The target is an Amphi-Trp domain-containing protein from Burkholderiales.

Target sequence: MSGEEDFFAPPAFKPEQALLTLKRHLRDLRALQNRGDSFLLQGQVVLEFSLADGCLQARLAKRPAQRPEWDLKLCKNSADVRSLQDEIKRRLARWTDESQ

Starting nanobody, numbered sequentially: QVQLQESGGGLVQPGGSLRLSCAASGFTFEDYALSWVRQAPGEGREWVSYISYDEFGIYYADSVKGRFTIARDNVKNTLYLLMDSLKSDDTAVYYCARSNDDDNYDGVRIRIDVWGQGTQVTVSS

Here is the predicted structure of the unmutated complex.
């Protein structure tokens, strides 16, 4: 079989599977503790996820707090989920640097 | 040398199940998206399934949706295709393929730069 370039139409986004994959990646981040569809930093909920209307929905704390202000994110495709993961990692880096 | 080697093909009755494996070597497996592509006798190649490097993009052709499951094991450098509820229309040579793109969620492009040798799946009573 020689190397050839091929083009294909992708199927629809599956938010349930995307959430499972995202949670698996986030559990590898040592600073976070997973509780169901939520993640905690030093005992404070900083991430919350839900599924609705064919989308993955997320709340991200603007900063760790007992009652934080939340940013809402909506993922309609894999690119959105990757952007969400990158933003989570950026926030976590800021939050852990500030606590040192 | 970059290699993909499929295994697990065989003869199975309609309604049966089969698991294909694809052992990868010669490249950083975890950095690449991967696909299964099949070719029935006398027909063109049909893309079957795709899994992105980070597993956020997992896609199936309509013809196999709900029956096949793609998975990857980045520790063992192995791609899998779990095939359930097999039909005679699934008879084909199945190829493992490495993609050179991150994700193709809008259907513009999947580029394949490495192909395996293929494994025969035959579904007949």
């Amino acid at each position: 079989m020689s190397g050839e370039e091929d083009f294909f139409a992708p199927p629809a986004f599956k938010p349930e599977q995307a959430l499972l994959t995202l949670k698996r990646h986030l559990r590898d981040l040592r600073a976070l503790q997973n509780r169901g569809d939520s993640f905690l930093l030093q005992g404070q909920v900083v991430l919350e996820f839900s599924l609705a209307d064919g989308c993955l929905q997320a709340r991200l704390a603007k900063r760790p707090a007992q009652r934080p202000e939340w940013d809402l994110k909506l993922c309609k495709n894999s690119a959105d989920v990757r952007s969400l993961q990158d933003e989570i990692k950026r926030r976590l880096a800021r939050w852990t640097d500030e606590s040192q | 040398q970059v290699q993909l080697q499929e295994s697990g093909g065989g003869l199975v009755q309609p309604g049966g199940s089969l698991r294909l494996s694809c052992a990868a070597s010669g490249f950083t497996f975890e950095d690449y998206a991967l696909s299964w592509v099949r070719q029935a006798p006398g027909e063109g190649r049909e893309w079957v399934s795709y899994i992105s490097y980070d597993e956020f993009g997992i896609y199936y052709a309509d013809s196999v949706k709900g029956r096949f499951t793609i998975a990857r094991d980045n520790v063992k450098n192995t791609l899998y295709l779990l095939m359930d509820s097999l039909k005679s229309d699934d008879t084909a040579v199945y190829y493992c393929a490495r993609s050179n793109d991150d994700d193709n969620y809008d259907g513009v492009r999947i580029r394949i730069d490495v192909w395996g040798q293929g494994t025969q799946v035959t579904v007949s009573s």

Every structure and outcome described here is computed, and none has been confirmed by experiment.

## Step 1: Positions 54, 104, 109 and 110

The starting nanobody, our first reference, has no reliable placement on the target. What happens with D to L at position 54 in CDR2, plus N to R at 104, R to I at 109 and I to R at 110 in CDR3?

Prediction: The variant is expected to be a weaker binder. It cannot be placed reliably either, so contacts offer no explanation. The edits are dropped.

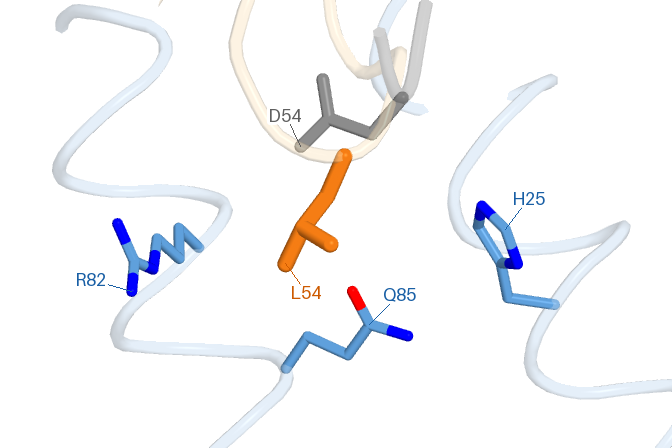
D to L at position 54, with the old side chain gray, the new one orange and target H25, R82 and Q85 blue. Dashes in these pictures mark polar contacts in a single prediction; the text counts only contacts that most of the models share.

## Step 2: Positions 56 and 103

Still without contacts to go on, what do you expect from F to Y at position 56 in CDR2 and D to E at 103 in CDR3?

Prediction: This design is predicted to bind more tightly and becomes the reference. It has a defined pose, in which binder Y56 lies against the target's helical residues T21, L22, H25, V81 and R82. Y56 also hydrogen-bonds to target Q85 and, through its backbone, to S78. Binder E103 has no lasting contact. The added hydroxyl may anchor the ring, though the two edits are not tested separately.

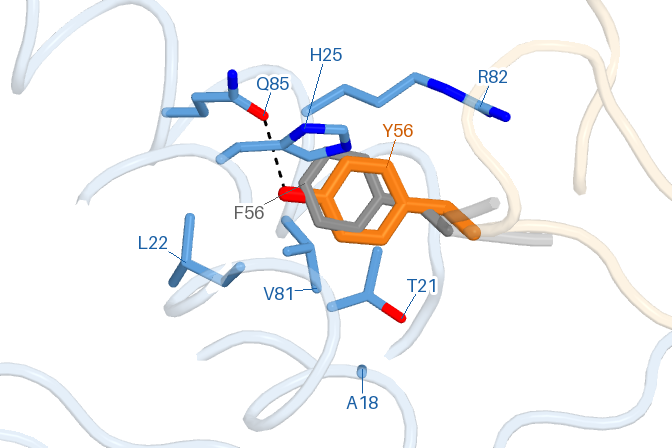
F to Y at position 56, with target T21, L22, H25, V81, R82 and Q85.

## Step 3: Positions 101, 105, 107 and 112

In CDR3, D101 has no steady partner, Y105 rests on target A79, and G107 grazes target F8 through P11. Binder I112 contacts target F7 and pairs backbones with E5. What follows from D to A at position 101, Y to P at 105, G to I at 107 and I to V at 112?

Prediction: The set is computed to be favorable, and all four edits enter the reference. Binder I107 meets target F8, V112 keeps its predecessor's contacts, P105 brushes target P11, and A101 stays unengaged. Binder R45, V108 and R109 gain packing against target F7, P11 and F8 respectively, while binder Y59 leaves target A9 through P11. CDR3 seems to fit the target's N-terminal strand better, but no single edit can be credited.

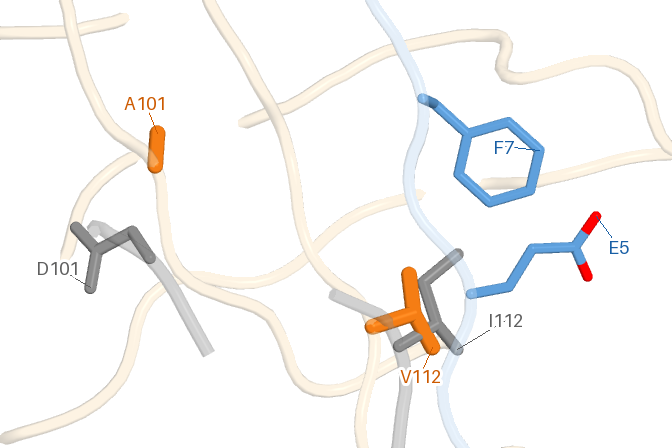
I to V at position 112 and D to A at 101, with target E5 and F7.

## Step 4: Positions 52 and 105

S52 in CDR2 hydrogen-bonds to target R82, and binder P105 just reaches target P11. How does the design fare with S to L at position 52 and P to K at 105?

Prediction: A large predicted loss, with no dependable pose, leaves the reference unchanged. Leucine is bulkier than serine and has no hydroxyl to offer the arginine. Removing proline may also loosen CDR3.

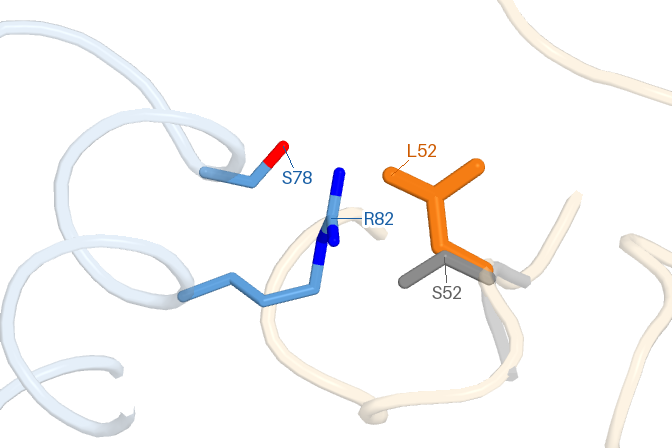
S to L at position 52, with target S78 and R82.

## Step 5: Positions 105 and 109

Binder R109 forms a salt bridge with target D6 and leans on F8, while binder P105 skims target P11. What about P to M at position 105 and R to A at 109?

Prediction: The variant is predicted to bind more weakly and is set aside. M105 grazes target N77, A109 holds nothing, and binder V108 loses its packing against target A9. The likely cost is the arginine, whose charge and long side chain serve two neighbors on the target strand.

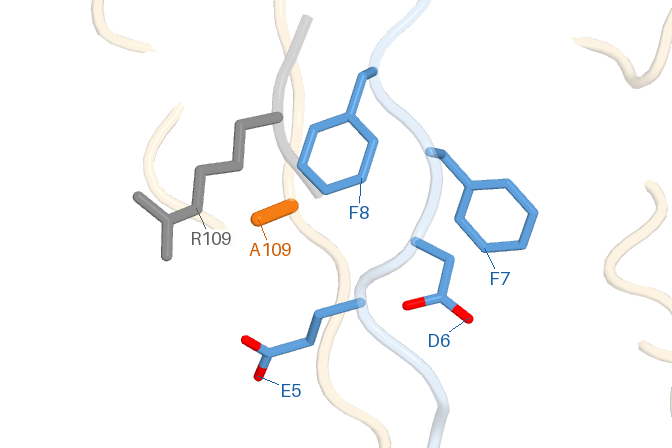
R to A at position 109, with target E5 through F8.

## Step 6: Positions 56 and 102

Binder Y56 nestles against the target helices and hydrogen-bonds to Q85 there, whereas D102 in CDR3 has no stable contact. What comes of Y to L at position 56 and D to P at 102?

Prediction: The pair is predicted to be very harmful and is dropped. The pose becomes uncertain. Leucine lacks both the broad ring and the hydroxyl, which could account for this, although proline might also distort CDR3.

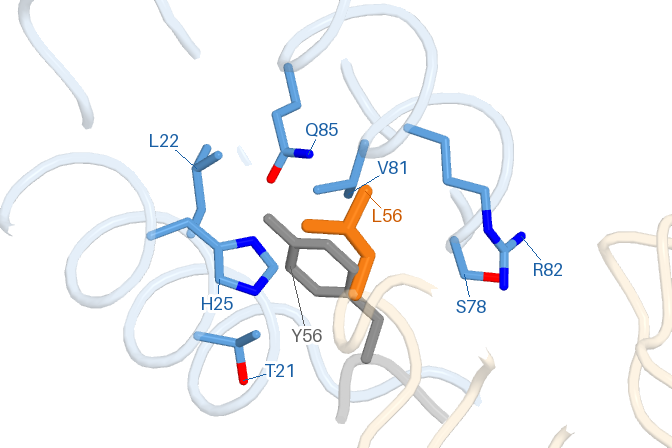
Y to L at position 56, with target T21, L22, H25, V81, R82 and Q85.

## Step 7: Positions 108 and 110

Binder V108 and I110 pair backbones with target A9 and F7 respectively. Each also packs against its partner, and V108 reaches target P11. What do V to K at position 108 and I to G at 110 do?

Prediction: The result is expected to be a much weaker binder, so the reference stays. No clear pose emerges. Valine and isoleucine favor extended strands, so a charge beside nonpolar residues and a flexible glycine plausibly undo both pairing and packing.

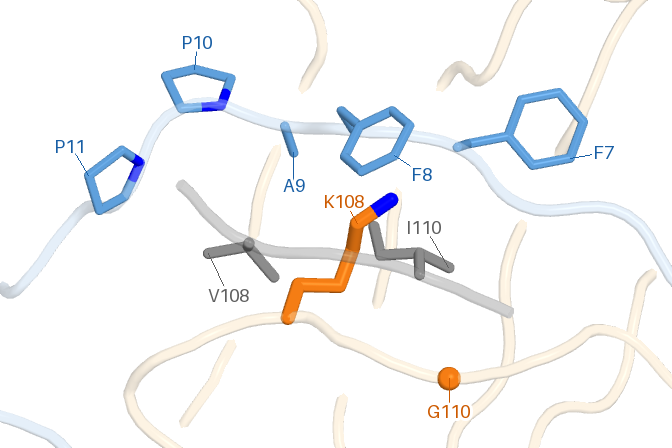
V to K at position 108 and I to G at 110, overlaid on the reference pose, with target F7 through P11.

## Step 8: Positions 54, 56, 108 and 112

Binder D54 forms a salt bridge with target R82 and a backbone hydrogen bond to H25. Binder Y56 sits on the helices, while V108 and V112 hold the target strand. What if we make D to L at position 54, Y to D at 56, V to F at 108 and V to R at 112?

Prediction: These edits are computed to be strongly unfavorable, and none is kept. The binder has no trustworthy placement, perhaps because its helix and strand contacts are disturbed at once.

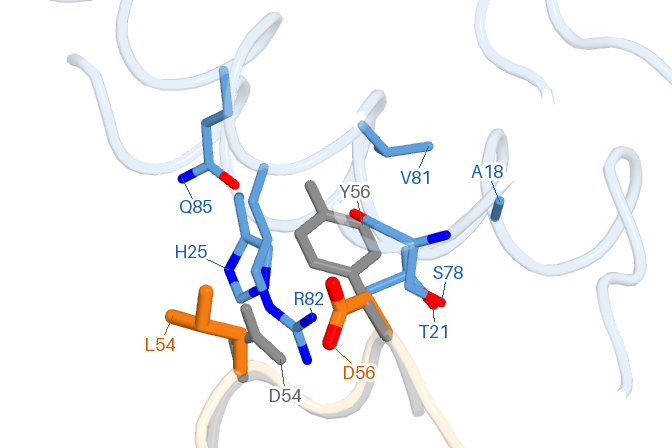
Y to D at position 56 and D to L at 54, overlaid on the reference pose, with target T21, H25, R82 and Q85.

## Step 9: Positions 103, 104, 108 and 110

In the current reference, binder E103 forms a salt bridge with target R82, N104 brushes target P11, and V108 and I110 pair with the target strand. How do E to R at position 103, N to H at 104, V to T at 108 and I to L at 110 play out?

Prediction: The design is predicted to bind far more weakly and is discarded. R103 and H104 find no steady partners, T108 only grazes target F7 and F8, and L110 still lies against F7. Both backbone pairings vanish, as does the packing of binder R45, Y95 and I107 on target F7, M1 and F8 respectively. Repulsion from target R82 and a loosened strand may both contribute.

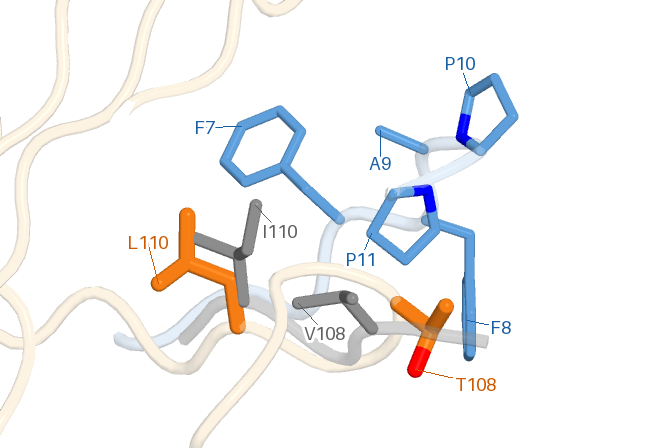
V to T at position 108 and I to L at 110, with target F7 through P11.

## Step 10: Positions 110 and 112

Binder I110 and V112 both press against target F7, and their backbones bond to target F7 and E5 respectively. What is the effect of I to T at position 110 and V to I at 112?

Prediction: The predicted loss is large, and the reference stands. The variant has no well-defined pose. Since I112 is compatible with a pose in step 2, suspicion falls on threonine, which keeps the branched shape but offers the target's phenylalanine less nonpolar surface.

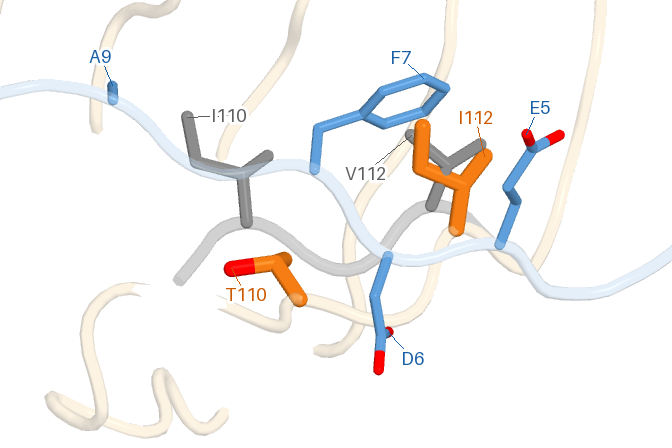
I to T at position 110 and V to I at 112, overlaid on the reference pose, with target E5, D6, F7 and A9.

## Step 11: Positions 57 and 107

G57 in CDR2 lightly contacts target S78 and R82, and binder I107 rests on target F8. Where do G to S at position 57 and I to F at 107 lead?

Prediction: The pair is predicted to be harmless but offers no clear advantage, so the reference is retained. F107 still meets target F8. S57 gains a hydrogen bond to target R82 while binder E103 loses its salt bridge there, and these changes may cancel.

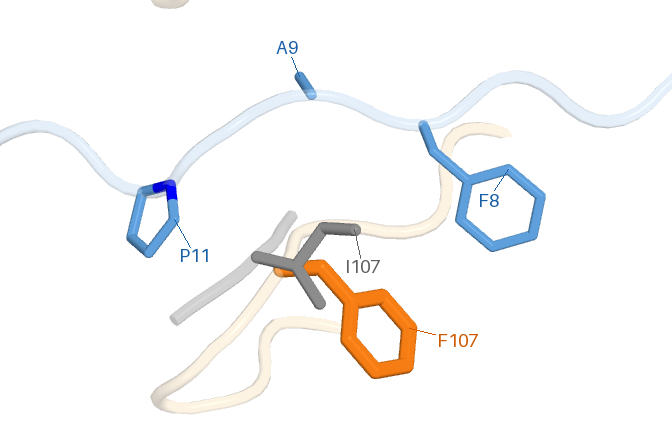
I to F at position 107, with target F8, A9 and P11.

## Step 12: Positions 33, 56, 102 and 104

A33 in CDR1 and D102 in CDR3 lack steady contacts, binder N104 skims target P11, and binder Y56 lies against the helices. What would you guess for A to G at position 33, Y to L at 56, D to P at 102 and N to G at 104?

Prediction: This is expected to be a far weaker binder and is not carried forward. As in step 6, which shares L56 and P102, the pose is unresolved. That shared pair is the likeliest cause.

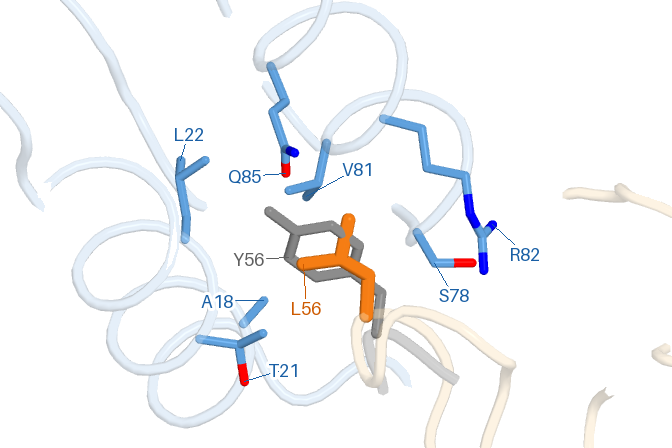
Y to L at position 56, with target T21, L22, V81, R82 and Q85.

## Step 13: Positions 52, 105, 111 and 112

Binder S52 bonds to target R82, and V112 holds target E5 and F7. Binder P105 has only a glancing contact with target P11, as R111 does with target E5 and D6. What results from S to D at position 52, P to Y at 105, R to N at 111 and V to Y at 112?

Prediction: The combination is computed to be highly unfavorable and is dropped. With no reliable pose, the cause is unclear. Tyrosine may crowd target F7, and any attraction between binder D52 and target R82 appears insufficient to compensate.

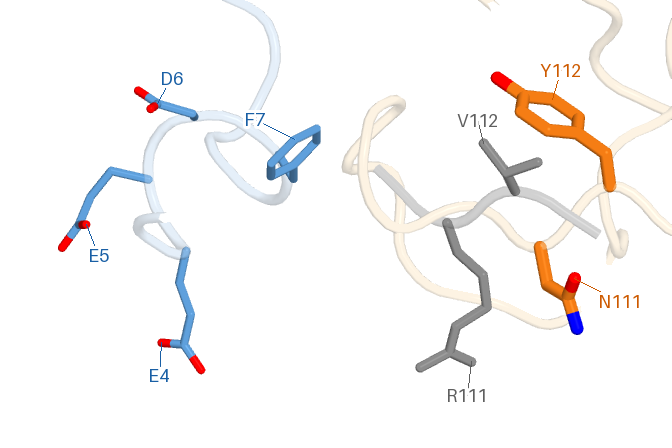
V to Y at position 112 and R to N at 111, with target E4 through F7.

## Step 14: Positions 52 and 106

Binder S52 hydrogen-bonds to target R82, while D106 in CDR3 hardly reaches target P11. What happens with S to Y at position 52 and D to W at 106?

Prediction: The variant is predicted to bind much more weakly, and neither edit is kept. Its placement is uncertain. Leucine, aspartate and tyrosine at 52 all accompany large predicted losses, suggesting a need for something small, polar and uncharged, though each comes with other edits.

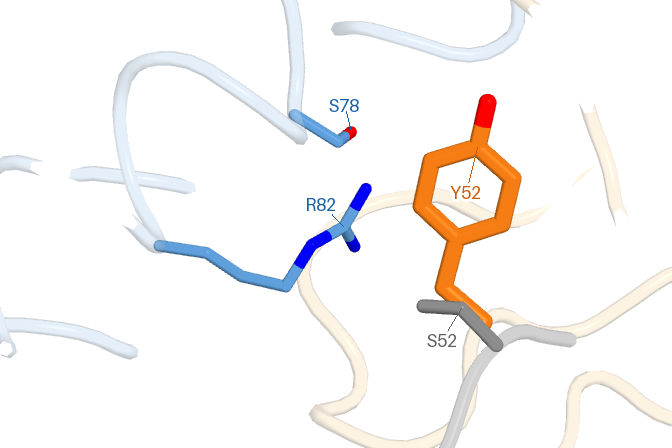
S to Y at position 52, with target S78 and R82.

## Step 15: Positions 107 and 110

Binder I107 contacts target F8, and I110 both pairs with and leans on target F7. How about I to F at position 107 and I to L at 110?

Prediction: This is a predicted loss, so the reference remains. Both new residues preserve the old contacts, but binder V108 no longer packs against target A9 and P11. Because F107 appears tolerated in step 11, leucine is the likelier cause. Its different branching may shift the strand.

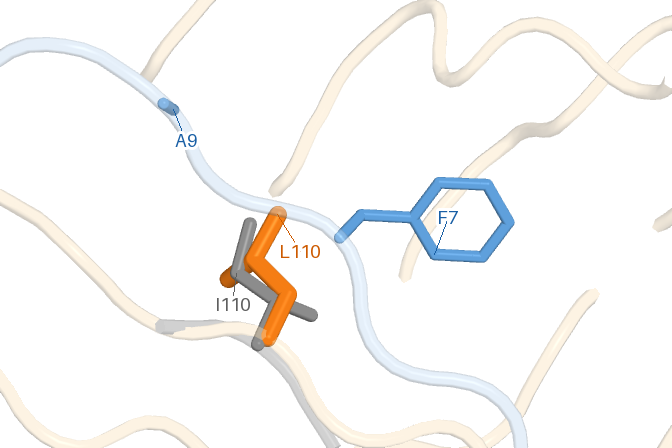
I to L at position 110, with target F7 and A9.

## Step 16: Positions 56, 108, 111 and 113

Binder Y56 engages the helices, and V108 covers target A9 and P11. Binder R111 brushes target E5 and D6, and D113 just reaches target E4. What follows from Y to H at position 56, V to I at 108, R to Y at 111 and D to Y at 113?

Prediction: Together they are predicted to be severely harmful and are discarded. No convincing pose remains. Histidine may be too small and polar to replace tyrosine, and losing R111 removes a positive charge near an acidic stretch of the target.

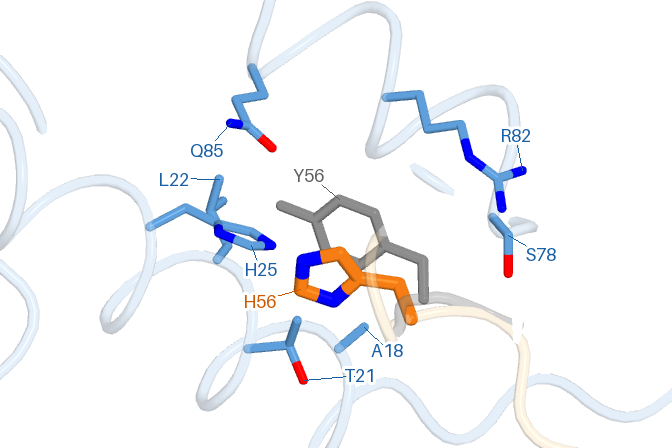
Y to H at position 56, overlaid on the reference pose, with target T21, L22, H25, R82 and Q85.

## Step 17: Positions 33 and 104

Binder A33 has no lasting target contact, and N104 only grazes target P11. What do you expect from A to G at position 33 and N to G at 104?

Prediction: A large predicted gain makes this the new reference. G33 remains unengaged, G104 still grazes target P11, and binder Y59 regains packing on that proline. These contacts hardly explain so large an effect; the glycines may let the loops settle with less strain. The same two edits appear in step 12, where L56 and P102 seem to mask their benefit.

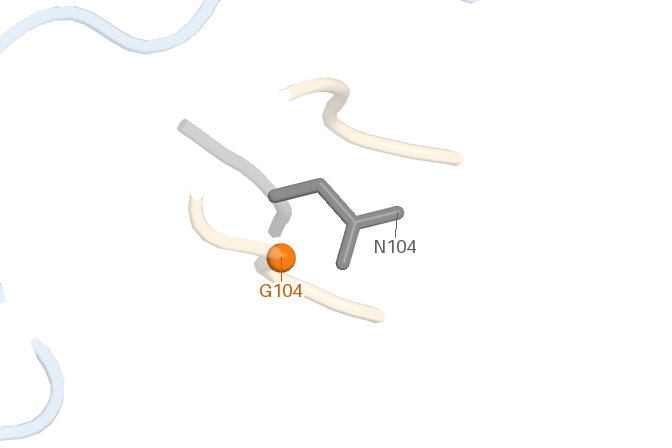
N to G at position 104, with no target residue close enough to be drawn.

## Step 18: Positions 54, 56, 57 and 103

Binder D54 and E103 form salt bridges with target R82, Y56 lies on the helices, and G57 skims target S78 and R82. What comes of D to H at position 54, Y to D at 56, G to E at 57 and E to R at 103?

Prediction: The variant is expected to be a much weaker binder, and the reference stays. It has no dependable pose. The new acidic residues probably cannot make up for losing the tyrosine ring and the existing partners of target R82.

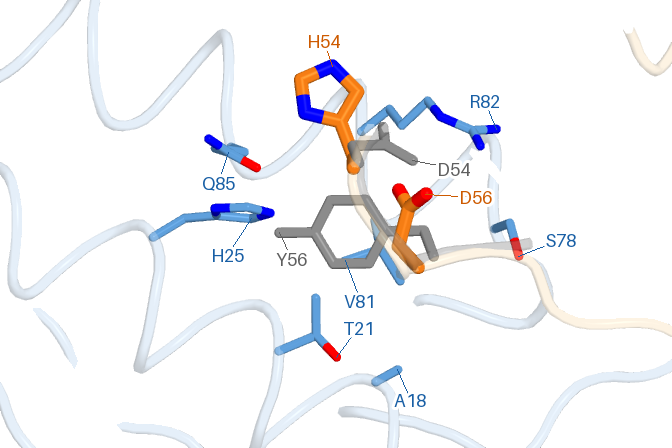
Y to D at position 56 and D to H at 54, overlaid on the reference pose, with target T21, H25, R82 and Q85.

## What the target wants

The best design overall comes from step 17 and also carries the edits of steps 2 and 3. It has a confidently modelled interface and is predicted to bind far more tightly than the start.

Final sequence: QVQLQESGGGLVQPGGSLRLSCAASGFTFEDYGLSWVRQAPGEGREWVSYISYDEYGIYYADSVKGRFTIARDNVKNTLYLLMDSLKSDDTAVYYCARSNADEGPDIVRIRVDVWGQGTQVTVSS

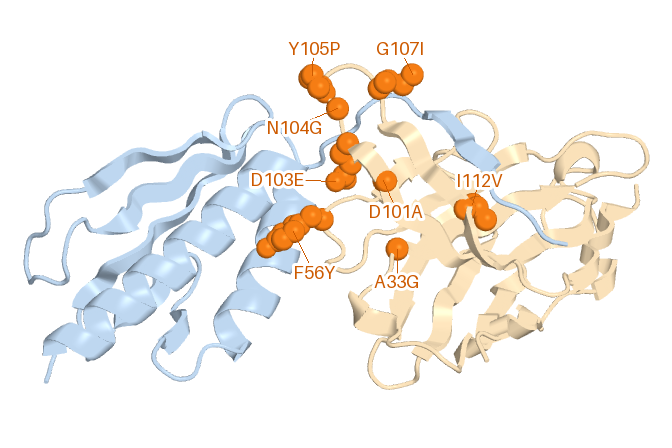
The final complex, with the target pale blue, the binder pale orange and side chains that differ from the start as orange spheres.

At the target helices, the predictions favor tyrosine at binder position 56, combining a broad ring with a hydrogen bond to target Q85. Around target R82 they favor the binder's small, polar S52 and acidic D54 and E103. Binder E55 adds a salt bridge to target R24.

Along the target's N-terminal strand, they favor binder V108, I110 and V112, which are nonpolar, branch close to the backbone and pair with target A9, F7 and E5. Target F8 suits a hydrophobic residue at binder position 107 and arginine at 109, which also bridges to target D6. The unedited framework residues V37, R45, W47 and W115 help enclose target F7. Glycines at binder positions 33 and 104 are favored as a pair, despite little direct contact.

The predictions argue against replacing binder Y56, enlarging S52, removing the salt bridges, or putting polar or bulky residues at 108, 110 and 112. Even leucine at 110 looks costly. Because every step combines edits, these preferences for individual positions remain inferences.